Nanobody mutants against a Sel1 repeat family protein

The target, a Sel1 repeat family protein from the PVC group: MGARESELTKLRKRAEAGDASTQYQLGCMYYEGQGVERDYAEALKWYRLAAAQGHNSGLCDVGYCYRNGHGVEQDYAKAIPYYQQAADQGCPTGAFWLAYAYEYGQGVKKDIKKAKHWYQIARSRGDDDAAAALQRLGDE

The starting nanobody, numbered sequentially along its chain: QLQLVESGGGLVQAGGSMRLSCAASYNGRIRWMGWHRQAPGKQRELVAKILEEYTNYADSVKGRFTISRDNTKNTVYLQMNSLKVEDTAVYYCAASLRLGSSTFWGQGTQVTVSS

Computed backbone of the complex, before any changes:
Amino acid sequence: MGARESELTKLRKRAEAGDASTQYQLGCMYYEGQGVERDYAEALKWYRLAAAQGHNSGLCDVGYCYRNGHGVEQDYAKAIPYYQQAADQGCPTGAFWLAYAYEYGQGVKKDIKKAKHWYQIARSRGDDDAAAALQRLGDE
Amino acid sequence: QLQLVESGGGLVQAGGSMRLSCAASYNGRIRWMGWHRQAPGKQRELVAKILEEYTNYADSVKGRFTISRDNTKNTVYLQMNSLKVEDTAVYYCAASLRLGSSTFWGQGTQVTVSS
Repeated sequence: MGARESELTKLRKRAEAGDASTQYQLGCMYYEGQGVERDYAEALKWYRLAAAQGHNSGLCDVGYCYRNGHGVEQDYAKAIPYYQQAADQGCPTGAFWLAYAYEYGQGVKKDIKKAKHWYQIARSRGDDDAAAALQRLGDE
Repeated sequence: QLQLVESGGGLVQAGGSMRLSCAASYNGRIRWMGWHRQAPGKQRELVAKILEEYTNYADSVKGRFTISRDNTKNTVYLQMNSLKVEDTAVYYCAASLRLGSSTFWGQGTQVTVSS
């Protein structure tokens, strides 16, 4: 009997087989440096594979990588379609980052009314950060 | 706001076992949950973290501590076996909702291991 396969090896096999949730998890591991050396480009590769399958958190994290220049040249505008797709699919995180982009004019024209609209959607989907943002903006 | 409520700390004899739990007040998806600890006069350090299904442990606790997560309750557990006096610390639950979110911290629970 050889040594048992590592948990990372098993996870990678599932991700390579196309499991979107596992692809997302592997992306998170490389992004955080959990169990592997941190590598933003590798993280983005796995996030993109999950996002290509419509995985909400994968979409959001591709957007976040563009927003912050992690593993890719920083570009606010390129983040927007990823947030929009996740938000359209019901993701509170996608709605939150879309709202944030409108609040600060990041990749879209600054528009507080649209920001409040998307924060309200994110809040209705359970996003506590969106609730805090609405309180800060005086949406009472 | 996300609130984390720890339970399960206390006094235990060296070689003994203890289980900590932490429930989040949030019903949605939480990207990662975990435990840190701070011994007197030392900096807070990671003990164990669960990111989706993947677990990570500090070297000092590998093989002795097990982190697990109940997806239906947004609750994380830390099973601590073969406890040593060096494990004496305040243990803090920690969580983050998403990439770019701040870390949320519990109030901490004291674990004291007597020789």

Every structure and outcome here is a computed prediction, untested by experiment.

1. Problem: Binder R31 forms a salt bridge with target E32 and a hydrogen bond with Y24; both it and binder L51 touch target C28. Do R31->K and L51->N make a better or a worse binder? Solution: A worse one, by prediction. The mutant has no reliably modelled placement, and neither mutation can be blamed alone.

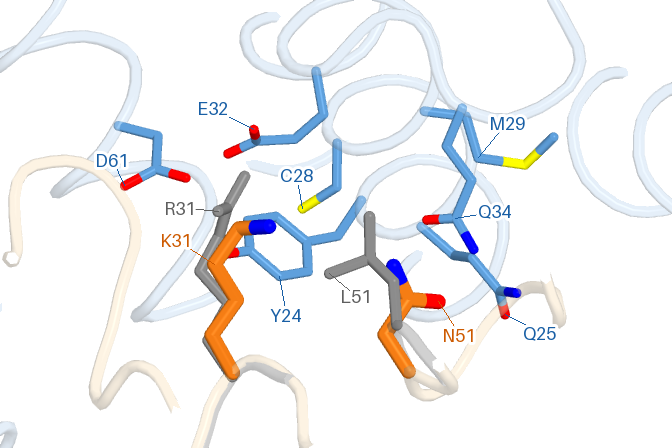
R31->K and L51->N overlaid on the earlier pose near target Y24, C28 and E32, with old side chains gray, new ones orange and target residues blue. Dashes in these pictures mark polar contacts in a single prediction; only those that persist from model to model count as bonds in the text.

2. Problem: L51->G alone removes the CDR2 side chain resting on target C28. Compared with the running best, still the starting design, has binding improved? Solution: No, predicted binding has declined. The pose is uncertain, but glycine probably leaves a gap where leucine covers the cysteine.

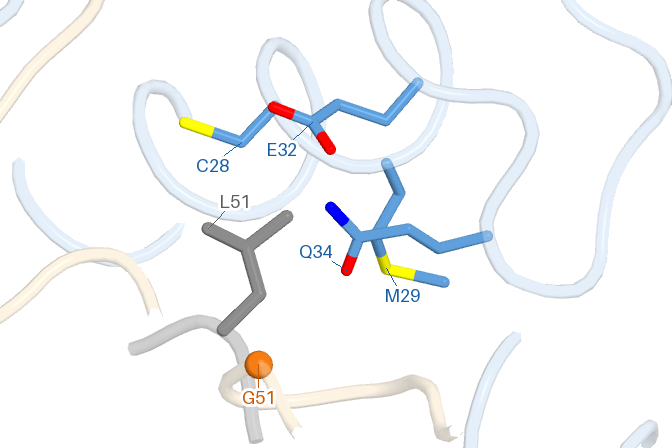
L51->G beside target C28, M29, E32 and Q34.

3. Problem: In CDR2, binder Y54 lies against target Q25, M29, Q34 and G35. What is your call on Y54->R: keep, cut or indifferent? Solution: Cut; modelled binding worsens. No dependable pose emerges, though a flexible, charged chain plausibly covers this uncharged patch less well than a ring.

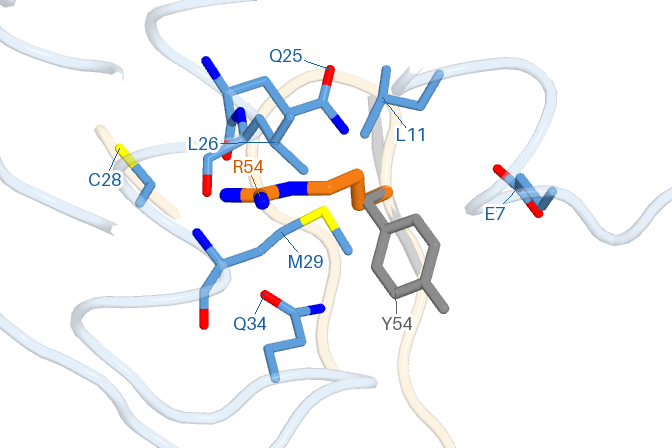
Y54->R overlaid on the earlier pose near target Q25, M29 and Q34.

4. Problem: Return to binder L51 and its contact with target C28. Is the L51->D mutant better, worse or equivalent? Solution: Worse, as computed, with its contacts unresolved. Aspartate is costly to bury, and the glycine and asparagine mutants also fit a preference for nonpolar bulk here.

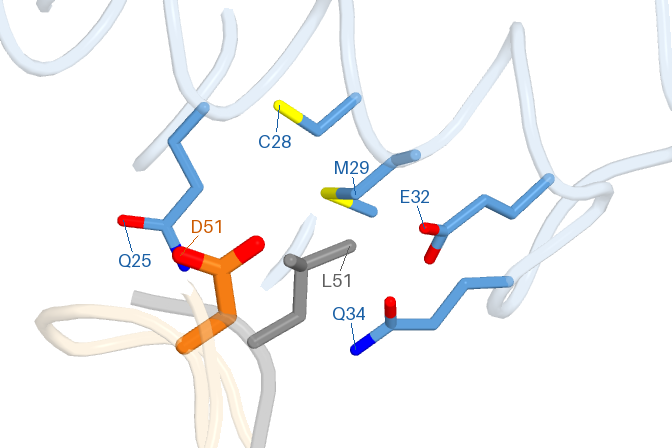
L51->D beside target C28, M29 and E32.

5. Problem: Binder G28, in CDR1, makes no lasting contact with the target. Is the binder improved by G28->F? Solution: The prediction suggests so, and this mutant becomes the running best. The ring settles against target P92 and R125, while binder F104 gains contact with target D128 and D129. Phenylalanine likely buries surface that glycine cannot reach, since proline rings and arginine side chains both make good aromatic partners.

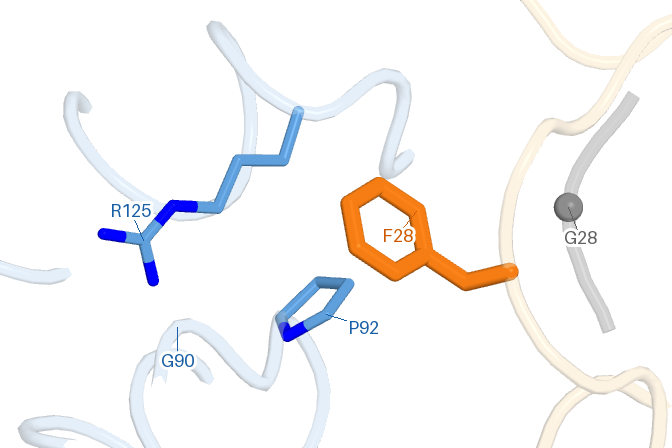
G28->F beside target G90, P92 and R125.

6. Problem: In CDR3, binder L99 nestles against target Y31, D61 and Y64, while binder G100 grazes target Y64 and W97. With L99->R and G100->T, is binding stronger or weaker? Solution: Much weaker, by prediction, and no trustworthy pose remains. Arginine may fit poorly among the tyrosines, or threonine may strain the loop; the pair cannot tell us which.

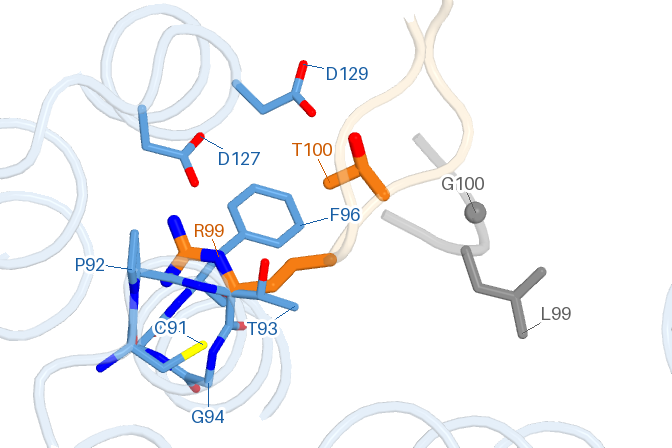
L99->R and G100->T overlaid on the earlier pose, with target T93, F96, D127 and D129.

7. Problem: Binder E53 pairs with target R14 and hydrogen-bonds through its backbone to target Q25. Binder Y54 touches target M29, Q34 and G35, hydrogen-bonding to the G35 backbone. Do E53->G and Y54->W give a better or a worse binder? Solution: A better one, as modelled, and both carry forward. G53 only brushes target Q25, but W54 spreads across target R4, E7, L11, Q25 and M29. Binder E52 adds a backbone hydrogen bond to target Q25 and contact with C28. The larger ring may help by reaching the target's first helix, perhaps aided by glycine's flexibility, but neither mutation is tested alone.

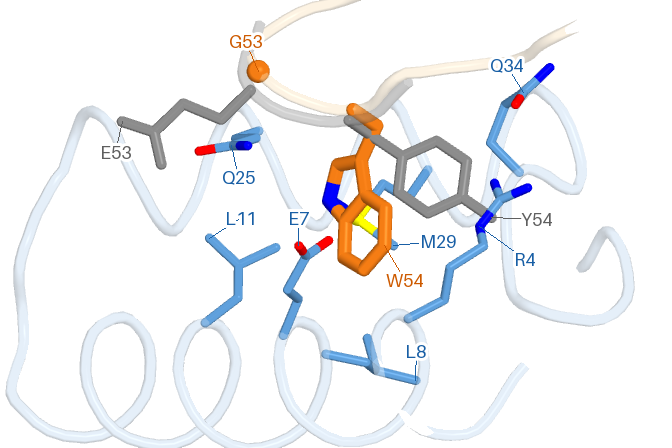
E53->G and Y54->W beside target R4, E7, L11, Q25 and M29.

8. Problem: R31->N replaces the binder's CDR1 partner in the salt bridge with target E32. Has binding improved over the running best? Solution: No, predicted binding has declined sharply. The mutant cannot be placed with confidence; asparagine, short and neutral, presumably cannot replace that charge pairing.

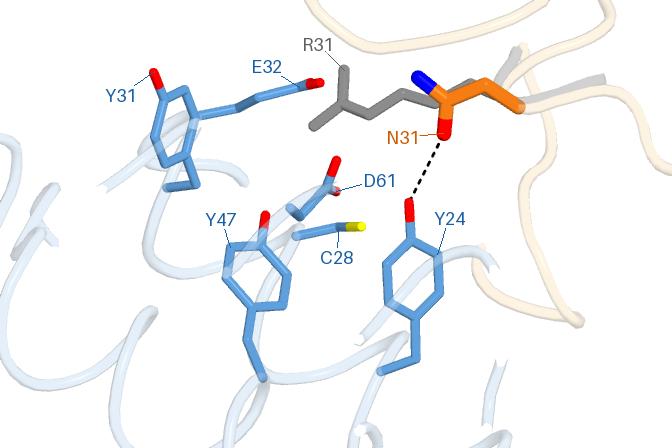
R31->N beside target Y24, E32, Y47 and D61.

9. Problem: Binder N56, in CDR2, now only skims target R4 and Q34. Your call on N56->P: keep, cut or indifferent? Solution: Cut; computed binding worsens. Proline holds no consistent contact, and binder W54 loses target M29. Its rigid backbone may disturb the loop that positions the tryptophan.

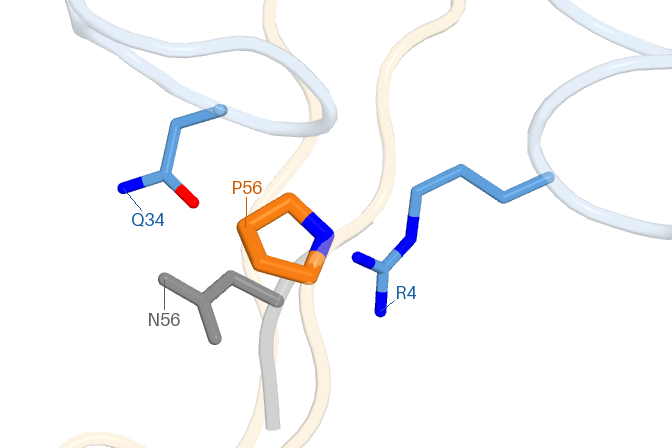
N56->P beside target R4 and Q34.

10. Problem: Binder W54 covers target R4, E7, L11, Q25 and M29, and binder L99 meets target Y31, D61 and Y64. Evaluate W54->Y with L99->V: better, worse or equivalent? Solution: A far worse binder is predicted. Tyrosine returns to target Q34 and G35, leaving the first helix. Valine keeps the target tyrosines but misses D61, and binder F104 loses target D129. Both smaller side chains may lack reach, though their shares of the loss are unknown.

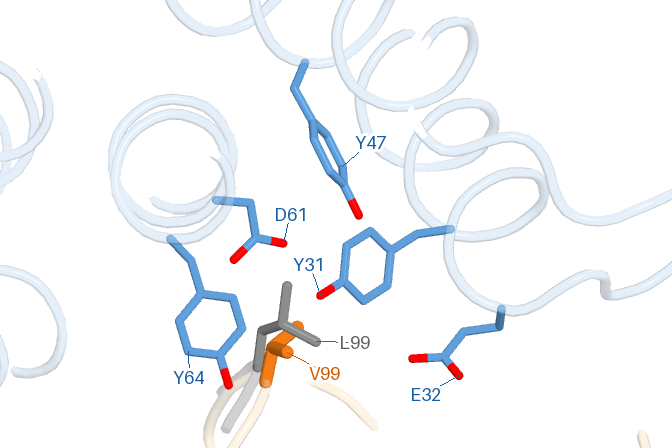
L99->V beside target Y31, D61 and Y64.

11. Problem: In CDR3, binder R98 forms salt bridges with target D127 and D129, hydrogen-bonds to T93 and lies along F96 and W97. Is the binder improved by R98->P? Solution: It appears not; predicted binding worsens greatly. No convincing pose is found. Proline lacks arginine's charge and length, and may also bend the loop.

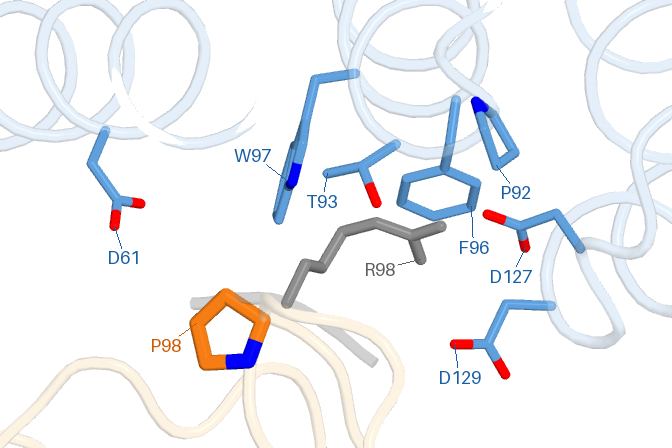
R98->P beside target T93, F96, W97, D127 and D129.

12. Problem: R98->G takes the same arginine away from those target aspartates and rings, leaving a flexible backbone. Is binding stronger or weaker? Solution: Far weaker, as modelled. Glycine scarcely reaches target D61 and T93. Binder S101 and F104 lose target D129, and binder E52 loses target C28. Since rigid and flexible replacements both fare badly, the missing arginine side chain is the likely cause.

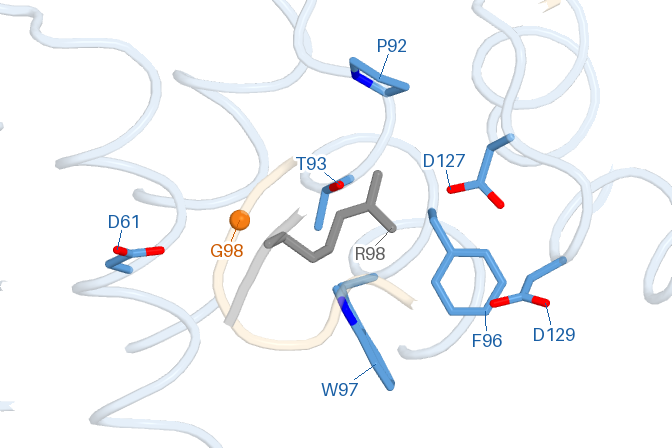
R98->G beside target D61, T93, D127 and D129.

13. Problem: In CDR3, binder L97 lightly touches target D127, and binder S101 hydrogen-bonds to target D129. Would you judge the mutant with L97->I and S101->G a better or a worse binder? Solution: Better, by prediction, so both join the running best. I97 grazes target T93 and D127, and G101 grazes target D129. Binder S102 now offers that aspartate a backbone hydrogen bond, and binder L51 gains target Q34. The loop may settle more favorably, though neither mutation earns sole credit.

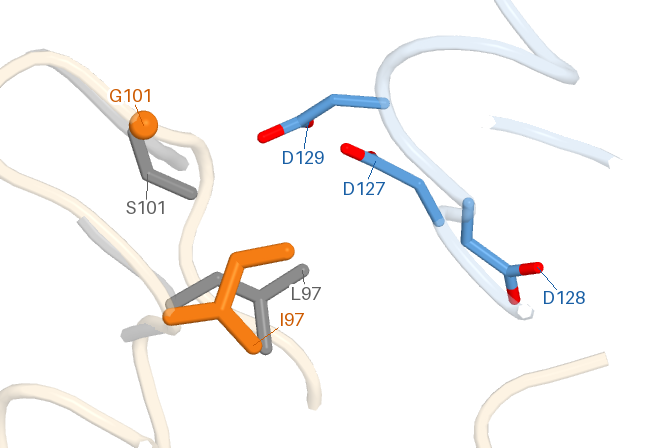
L97->I and S101->G beside target D127, D128 and D129.

14. Problem: Binder E52, in CDR2, rests on target Y24, Q25 and C28, with a backbone hydrogen bond to Q25. Does E52->Q improve on the running best? Solution: Yes, predicted binding improves, and the mutation stays. Glutamine keeps the same contacts, so these do not explain the gain, but binder R29 now meets target Y24 and H55. A neutral amide may be cheaper to bury than a carboxylate.

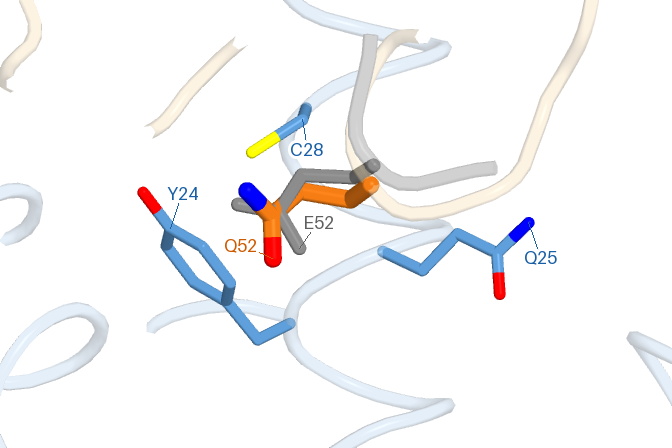
E52->Q beside target Y24, Q25 and C28.

15. Problem: Binder F28 sits on target P92 and R125, while binder W54 spans the target's first helix, M29, Q34 and G35. Your call on F28->K with W54->F: keep, cut or indifferent? Solution: Cut; expected binding worsens greatly. K28 instead pairs with target D128 and hydrogen-bonds to the G126 backbone. F54 retains target L11, M29 and Q34, adding a backbone hydrogen bond to Q34. Binder Y26 loses target G126, and binder R29 loses target Y24 and H55. The new polar bonds apparently cannot repay the combined loss of packing.

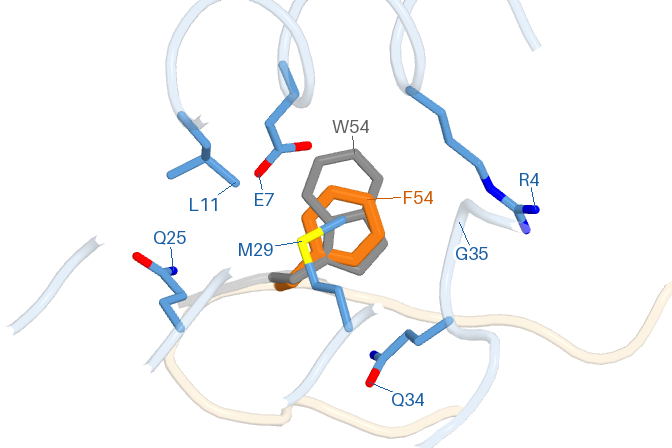
W54->F beside target R4, E7, L11, M29 and Q34.

The overall best carries G28->F, E52->Q, E53->G, Y54->W, L97->I and S101->G. It is predicted to bind far better than the start, with a confidently modelled interface.

Its sequence: QLQLVESGGGLVQAGGSMRLSCAASYNFRIRWMGWHRQAPGKQRELVAKILQGWTNYADSVKGRFTISRDNTKNTVYLQMNSLKVEDTAVYYCAASIRLGGSTFWGQGTQVTVSS

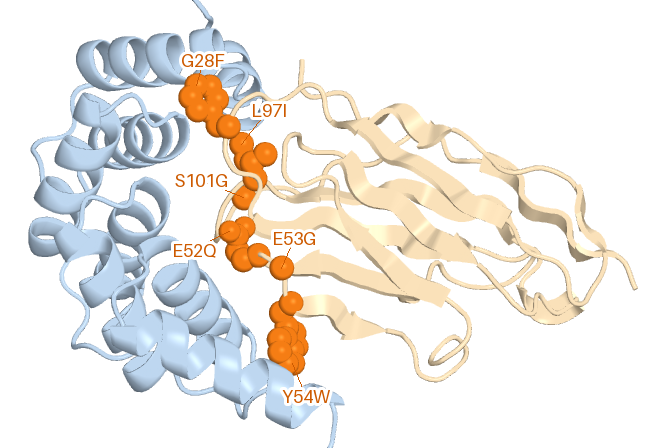
The whole final complex, target pale blue and binder pale orange, with side chains that differ from the start as orange spheres.

What, then, does this target want? The predictions favor binder arginines at 31, facing target E32 and D61, and at 98, facing target D127 and D129. They also favor phenylalanine at binder position 28 against target P92 and R125, with leucine at 51 and neutral glutamine at 52 over target C28. On evidence from paired mutations, they prefer binder W54 reaching the target's first helix, binder L99 against target Y31 and Y64, and G53, I97 and G101 in the binder's loops. They argue against shortening either arginine, putting glycine or a polar residue at 51, a charge or a smaller ring at 54, or proline at 56.